# Side-chain swaps in a minibinder for toxin RelE4

This site on toxin RelE4, from Phyllobacteriaceae, mixes nonpolar side chains with charged ones, many of them arginines. A binder has to cover the greasy patches while compensating the polar groups that lose their water. Every structure here is predicted, and every change in binding is a model's estimate rather than a measurement.

Target sequence: MRLRYTLPALADLEGILDHIAAESPSAAKKVAKRIKVITELLQRHPEVGRLTDEDGIRRINTRPYPYLIFYEHGGDEVVIHAVRHGARDPADMQGYGGS

Starting minibinder, 91 residues: SFEEEFVEDLIERAEEYGYEVSEEEAKEAYEVLMKKVIKLINENDLDFSFYILKVEPEGGLLRISRVYEGDYEEDDEERERLKATYYLKPQ

Here is the predicted structure of the unmutated complex.
């Protein structure tokens, strides 16, 4: 399937990577590589993400990193709608009960 | 790619047990296991990121498993139900 970022999703990604790179350029590179691996997985196996409450929108975790990718798929295309830092929400920071 | 990482990891782990696994055999294992895992994810509302790869020798075979290590406490029956397994006979 083809991969496309919405303009907001591209801004999300650039903002995340720029923030990380300000502290550690090598960490930003590792995160970017992980996101690329996951989005390539989505192109081949678009049903691997969990369905969300929003119709047709799925999410996938970028473990070991705390980012969530929100996407949909249809026709020959996977569309990335958002990339969010899970640790910015108190519930998502705890994830599995920790914090 | 994600498949390439799986294939390389499987071949390396098999070699640690003295087994030789071809790229073609590893790709078949990947495809079969991914199909099973995707079905389990969608039927049980699971998070793919909690599946881990295990590679173990068993009775002259290589047992290749994707095991779910989720947030919730699971009994042995549920954990086994969420496991996807592929057996490979090395040459």
């Amino acid at each position: 399937m083809r991969l496309r970022y919405t303009l907001p999703a591209l801004a999300d990604l650039e903002g995340i990577l720029d923030h990380i790179a300000a502290e550690s350029p090598s960490a930003a590179k590792k995160v970017a590589k992980r996101i690329k691996v996951i989005t390539e997985l989505l192109q081949r196996h678009p049903e691997v993400g969990r369905l969300t409450d929003e119709d047709g929108i799925r999410r996938i975790n970028t473990r070991p990193y705390p980012y969530l990718i929100f996407y949909e798929h249809g026709g020959d295309e996977v569309v990335i709608h958002a990339v969010r830092h899970g640790a910015r929400d108190p519930a998502d920071m705890q994830g599995y009960g920790g914090s | 790619s994600f498949e390439e990482e799986f294939v390389e990891d499987l071949i390396e782990r098999a070699e640690e047990y003295g087994y030789e696994v071809s790229e073609e055999e590893a790709k078949e294992a990947y495809e079969v296991l991914m199909k099973k895992v995707i079905k389990l994810i969608n039927e049980n509302d699971l998070d793919f990121s909690f599946y881990i790869l295990k590679v173990e020798p068993e009775g002259g075979l290589l047992r290749i498993s994707r095991v779910y290590e989720g947030d919730y406490e699971e009994d042995d029956e549920e954990r086994e139900r969420l496991k996807a397994t592929y057996y490979l006979k090395p040459q």

Each step applies one or more swaps to the parent sequence, meaning the best binder so far, and is judged against it.

## Step 1: D45N

What happens when a loop aspartate becomes an amide?

Result: D45N outperforms the parent sequence in silico and is carried forward. The aspartate forms a salt bridge with target R50, whereas asparagine only grazes target R50 and L51. These contacts do not explain the gain.

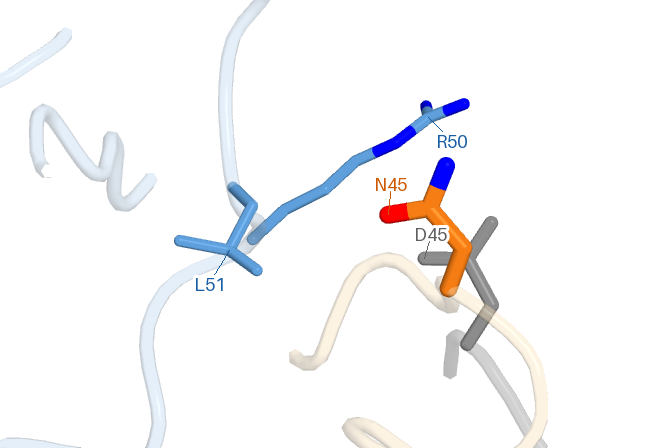
D45N beside target R50 and L51, with the old side chain gray, the new one orange and target residues blue. In every panel, a dashed line is a polar contact in that particular model; a bond that most other predictions lack is treated as absent in the text.

## Step 2: Y72F

How does the binder respond to removing a loop tyrosine's hydroxyl?

Result: Y72F ties in silico, so the parent sequence stays. The pose shifts, but neither ring makes lasting contact with the target.

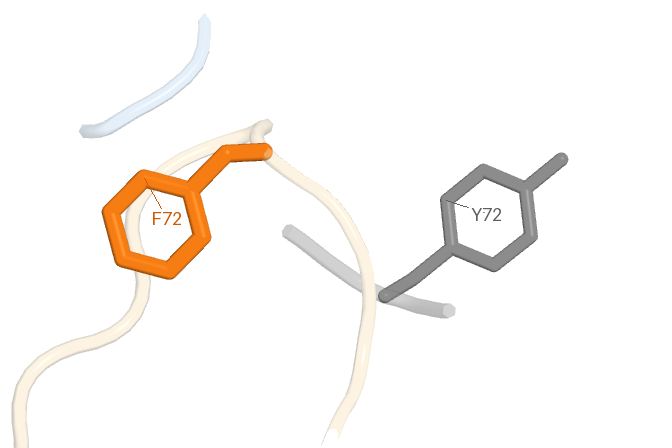
Y72F, with the old binder laid onto the new pose and no target residue near enough to draw.

## Step 3: Y30F+N42K+D71E

What comes of two swaps in helix 2 and one in a loop?

Result: Y30F+N42K+D71E matches the parent sequence in silico and is set aside. Binder N42 hydrogen-bonds to target R58 and the E47 backbone; lysine instead lies against E47 in a salt bridge. Binder position 30 loses its hydrogen bond to target H45, and position 71 stays unengaged. Elsewhere, salt bridges to target R44 disappear while contacts with target L51 and I60 form, so gains and losses may cancel.

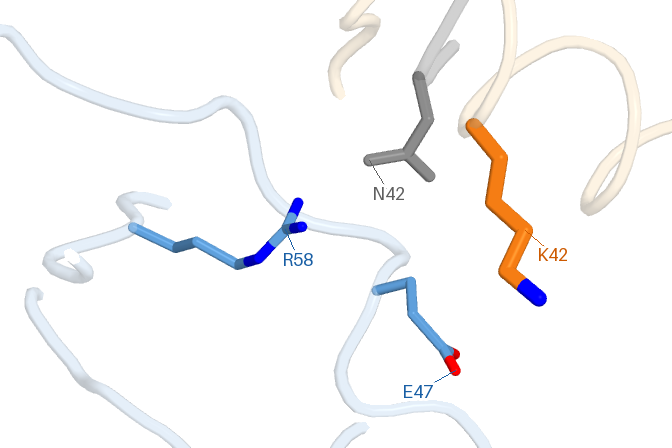
N42K with target E47 and R58.

## Step 4: F2M+F50M

What if two phenylalanines become flexible methionines?

Result: F2M+F50M outperforms in silico and becomes the parent sequence. In helix 1, binder M2 rests on target V37 and L41 as the ring did. In the loop, binder M50 keeps contact with target R63 and adds N61. Binder N45 gains a hydrogen bond to the target L51 backbone, while binder Y30 and N42 lose their hydrogen bonds. The loop may fit better, but neither swap can be credited alone.

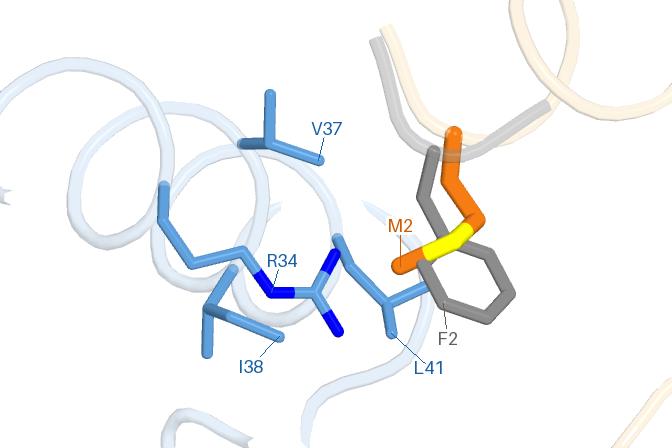
F2M among target R34, V37, I38 and L41.

## Step 5: M50E+I52G

What follows from a loop acid paired with a glycine in strand 1?

Result: M50E+I52G underperforms by a wide margin in silico and is dropped. Binder M50 lies against target N61 and R63, while binder I52 has no stable partner on the target. The variant cannot be placed reliably, so its contacts offer no explanation.

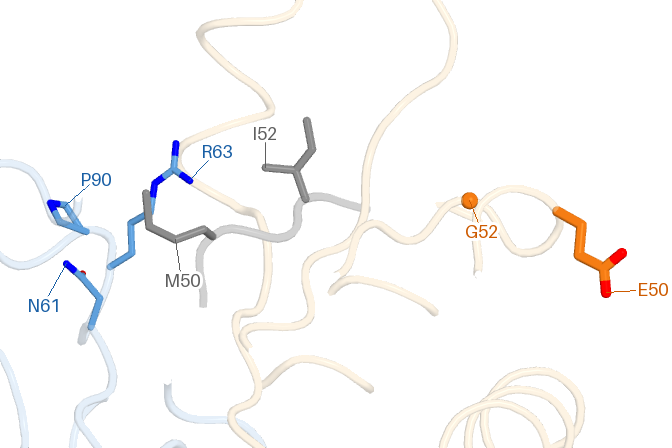
M50E+I52G laid onto the earlier pose, near target N61, R63 and P90.

## Step 6: D47Y

How does an aromatic ring fare in place of this loop aspartate?

Result: D47Y heavily underperforms in silico and is discarded. The aspartate sits against target I60 and hydrogen-bonds to the target N61 backbone. The variant's position is uncertain, but this arginine-flanked spot may favor a small acid.

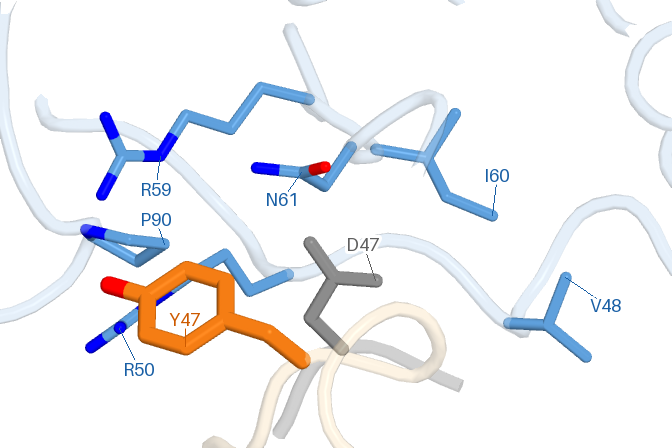
D47Y laid onto the earlier pose, near target R50, R59, I60 and N61.

## Step 7: E69F

What does trading a loop glutamate for phenylalanine do?

Result: In silico, E69F underperforms, leaving the parent sequence in place. The backbone of binder E69 hydrogen-bonds to target R63, whereas phenylalanine holds no steady contact. Since the lost bond involves the backbone, the swap may act by reshaping the loop.

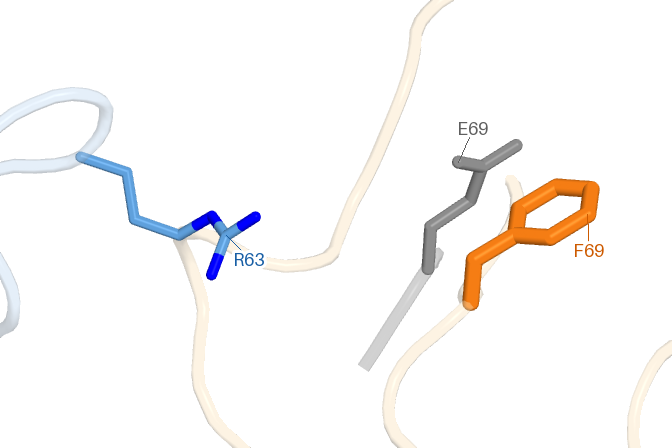
E69F with target R63.

## Step 8: M2Y+S49G+M50E

How does a tyrosine in helix 1 combine with glycine and glutamate in the loop?

Result: M2Y+S49G+M50E outperforms the parent sequence in silico and replaces it. Binder Y2 still covers target V37 and L41. Binder S49 hydrogen-bonds to the backbone of target N61; glycine bonds to that residue through its own backbone. Where methionine only rested on the surface, binder E50 forms salt bridges with target R63 and R88 and a hydrogen bond to N61. Binder Y30 and N42 also regain their hydrogen bonds.

Charge pairing plausibly helps, but M50E also appears in the losing variant of step 5, so its companions seem to matter.

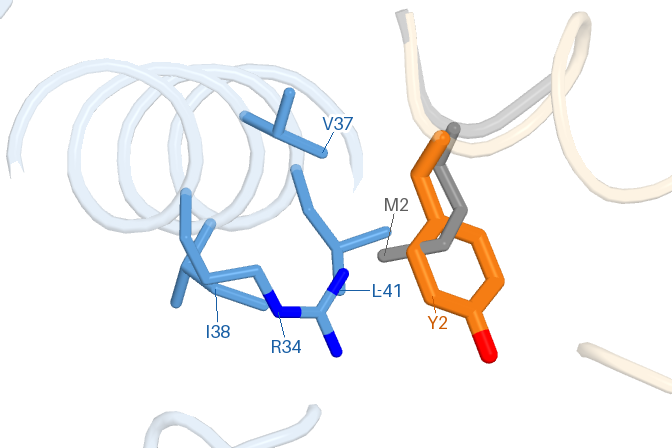
M2Y among target R34, V37, I38 and L41.

## Step 9: Y2L+D47Q

What happens with leucine in helix 1 and glutamine in the loop?

Result: Y2L+D47Q underperforms severely in silico and is not kept. In the parent sequence, Y2 covers target V37 and L41, and D47 now forms salt bridges with target R50 and R59. No dependable pose emerges for the variant. Losing the acid is a suspect, as in step 6, though leucine may contribute.

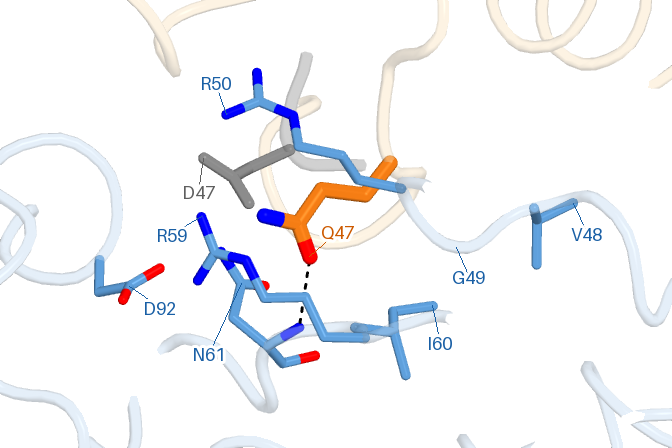
D47Q near target R50, R59, I60 and N61.

## Step 10: D9N

What is the effect of neutralizing an aspartate in helix 1?

Result: D9N underperforms in silico, and the parent sequence stands. Neither side chain engages the target steadily, yet binder E31 loses its salt bridge to target R44. The effect may be indirect, perhaps through reduced negative charge.

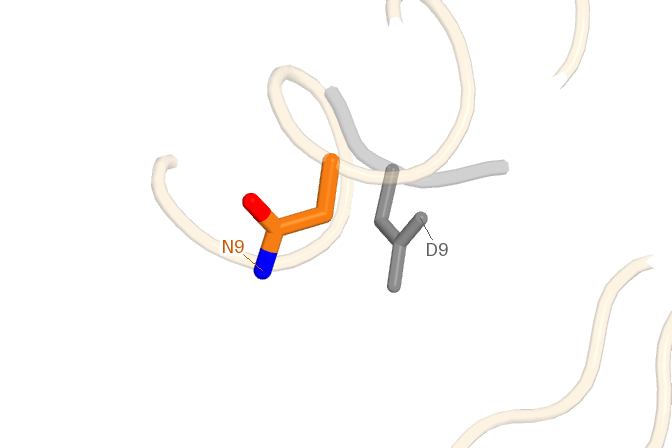
D9N, with no target residue close enough to show.

## Step 11: I52G+D75S

What if side chains shrink in strand 1 and a loop?

Result: I52G+D75S performs about the same in silico and is not adopted. Neither position has a lasting target contact before or after. The glycine is tolerated here, suggesting that it does not by itself explain step 5.

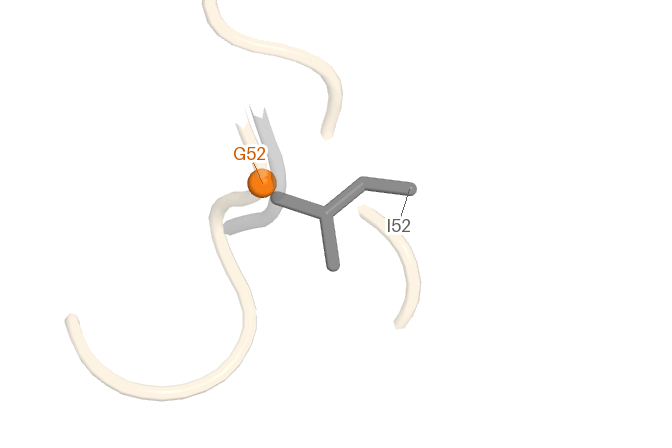
I52G, with no target residue within drawing range.

## Step 12: E25Q+N44Y+Y72D

What comes of changing three residues that lack steady target contacts?

Result: E25Q+N44Y+Y72D underperforms in silico and is left behind. The binder takes a different pose, with its Y44, in helix 2, touching target L17, A28 and A32 and hydrogen-bonding to target D18 and the L17 backbone. The other swapped positions remain unengaged. New contacts need not improve predicted binding when the whole pose changes.

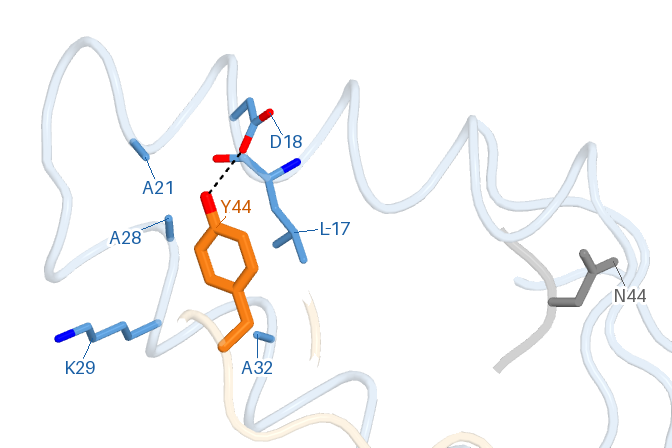
N44Y near target L17, D18, A28 and A32, with the old binder laid onto the new pose.

## Step 13: N45Y+E50L

How does the interface loop take to more hydrophobic side chains?

Result: N45Y+E50L draws level in silico, so the parent sequence is retained. Tyrosine keeps the backbone hydrogen bond to target R50, loses the side-chain one, and leans on target L51. Leucine touches target R63 but gives up glutamate's salt bridges and hydrogen bond. Nonpolar contact may offset the polar losses.

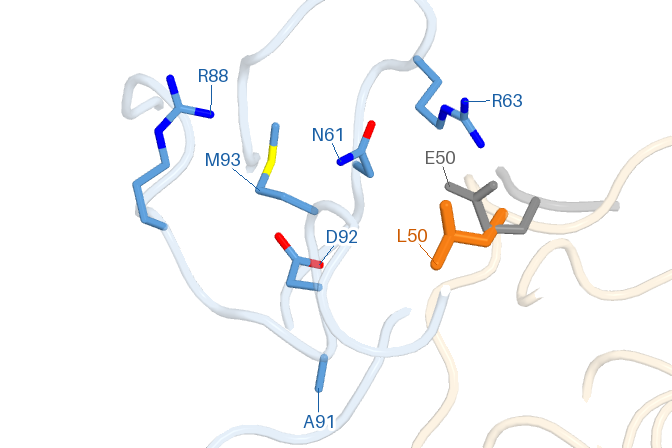
E50L near target N61, R63 and R88.

## Step 14: L46F+E50A

What if one loop side chain grows while another shrinks?

Result: L46F+E50A underperforms sharply in silico and is rejected. Binder position 46 only brushes target R50 either way. Alanine scarcely reaches target N61 and R63 and cannot form salt bridges, and binder G49 loses its bond to N61. Unlike in step 13, little appears to compensate.

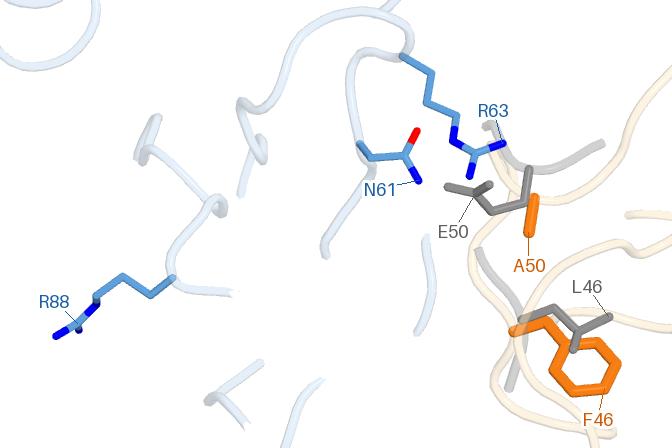
L46F+E50A with target N61, R63 and R88.

## Step 15: E16N

How does a shorter, neutral side chain fare at this helix 1 position?

Result: E16N underperforms the parent sequence in silico, so glutamate stays. Neither residue touches the target consistently, and the contacts leave the loss unexplained.

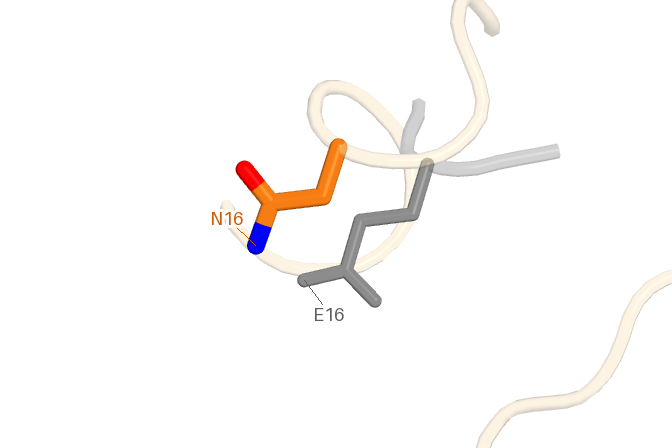
E16N, with no target residue near enough to appear.

## Step 16: E5G+N45E+E50N

What happens when two glutamates go and another arrives?

Result: In silico, E5G+N45E+E50N underperforms greatly and is dropped. Binder E5 forms a salt bridge with target R34 and touches target V37; glycine does neither and may loosen helix 1. Binder E45 keeps only the backbone hydrogen bond to target R50. Binder N50 hydrogen-bonds to target N61 and R63 but lacks the salt bridges. Any of these losses could contribute.

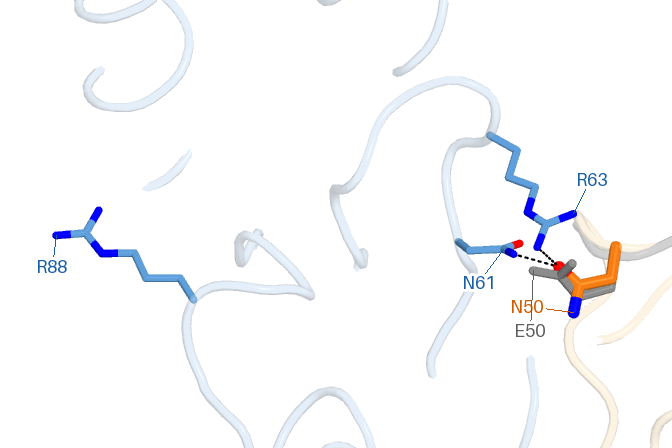
E50N with target N61, R63 and R88.

## Step 17: Y2F+L46R+E50D

What follows from removing a hydroxyl, adding an arginine and shortening an acid?

Result: Y2F+L46R+E50D underperforms by a large margin in silico, and the parent sequence holds. Binder F2 still covers target V37 and L41. Binder R46 skims target V48, G49 and R50, and binder N45 loses its hydrogen bonds to R50. Binder D50 retains target N61 and R63 but misses R88. Both repulsion between arginines and the acid's shorter reach are plausible causes.

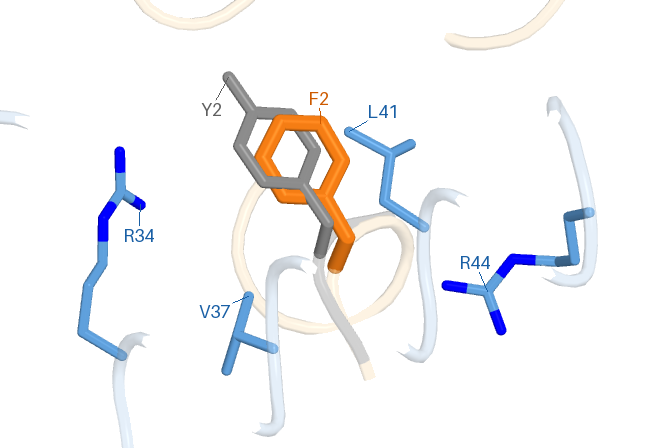
Y2F among target R34, V37, L41 and R44.

## The design and its interface

The overall best design comes from step 8. It carries F2Y+D45N+S49G+F50E relative to the start, which it far outperforms in silico, and its interface is predicted with confidence.

Final sequence: SYEEEFVEDLIERAEEYGYEVSEEEAKEAYEVLMKKVIKLINENNLDFGEYILKVEPEGGLLRISRVYEGDYEEDDEERERLKATYYLKPQ

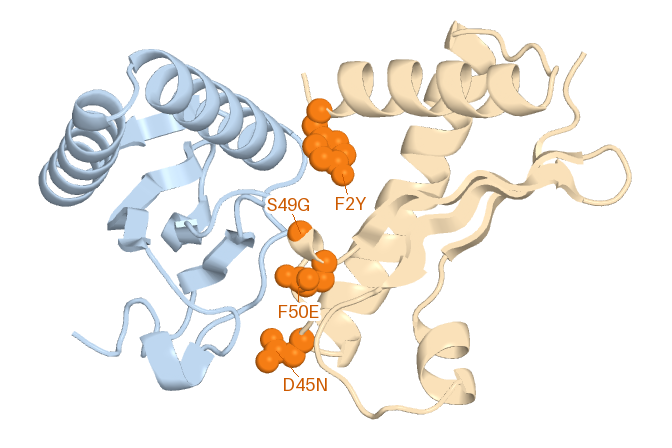
The final complex, with the target pale blue, the binder pale orange and side chains that differ from the start as orange spheres.

The predictions favor nonpolar contacts surrounded by acids. Binder position 2 suits a bulky side chain over target V37 and L41. Binder M34, I38, I41 and F48, never varied here, cover the patch around target H45 and V48. Binder E3, E5 and E31 pair with target R44 or R34, while binder Y30 and N42 add hydrogen bonds that appear more dispensable.

In the binder's loop, the favored pattern is a neutral residue at 45, aspartate at 47, and glycine at 49 beside a glutamate at 50 that reaches target R63 and R88. Leucine at 50 is tolerated alongside Y45.

The predictions argue against replacing binder D47, placing short side chains at 50, or removing the acids at 9, 16 and 69, although all the evidence at 50 comes from combined swaps.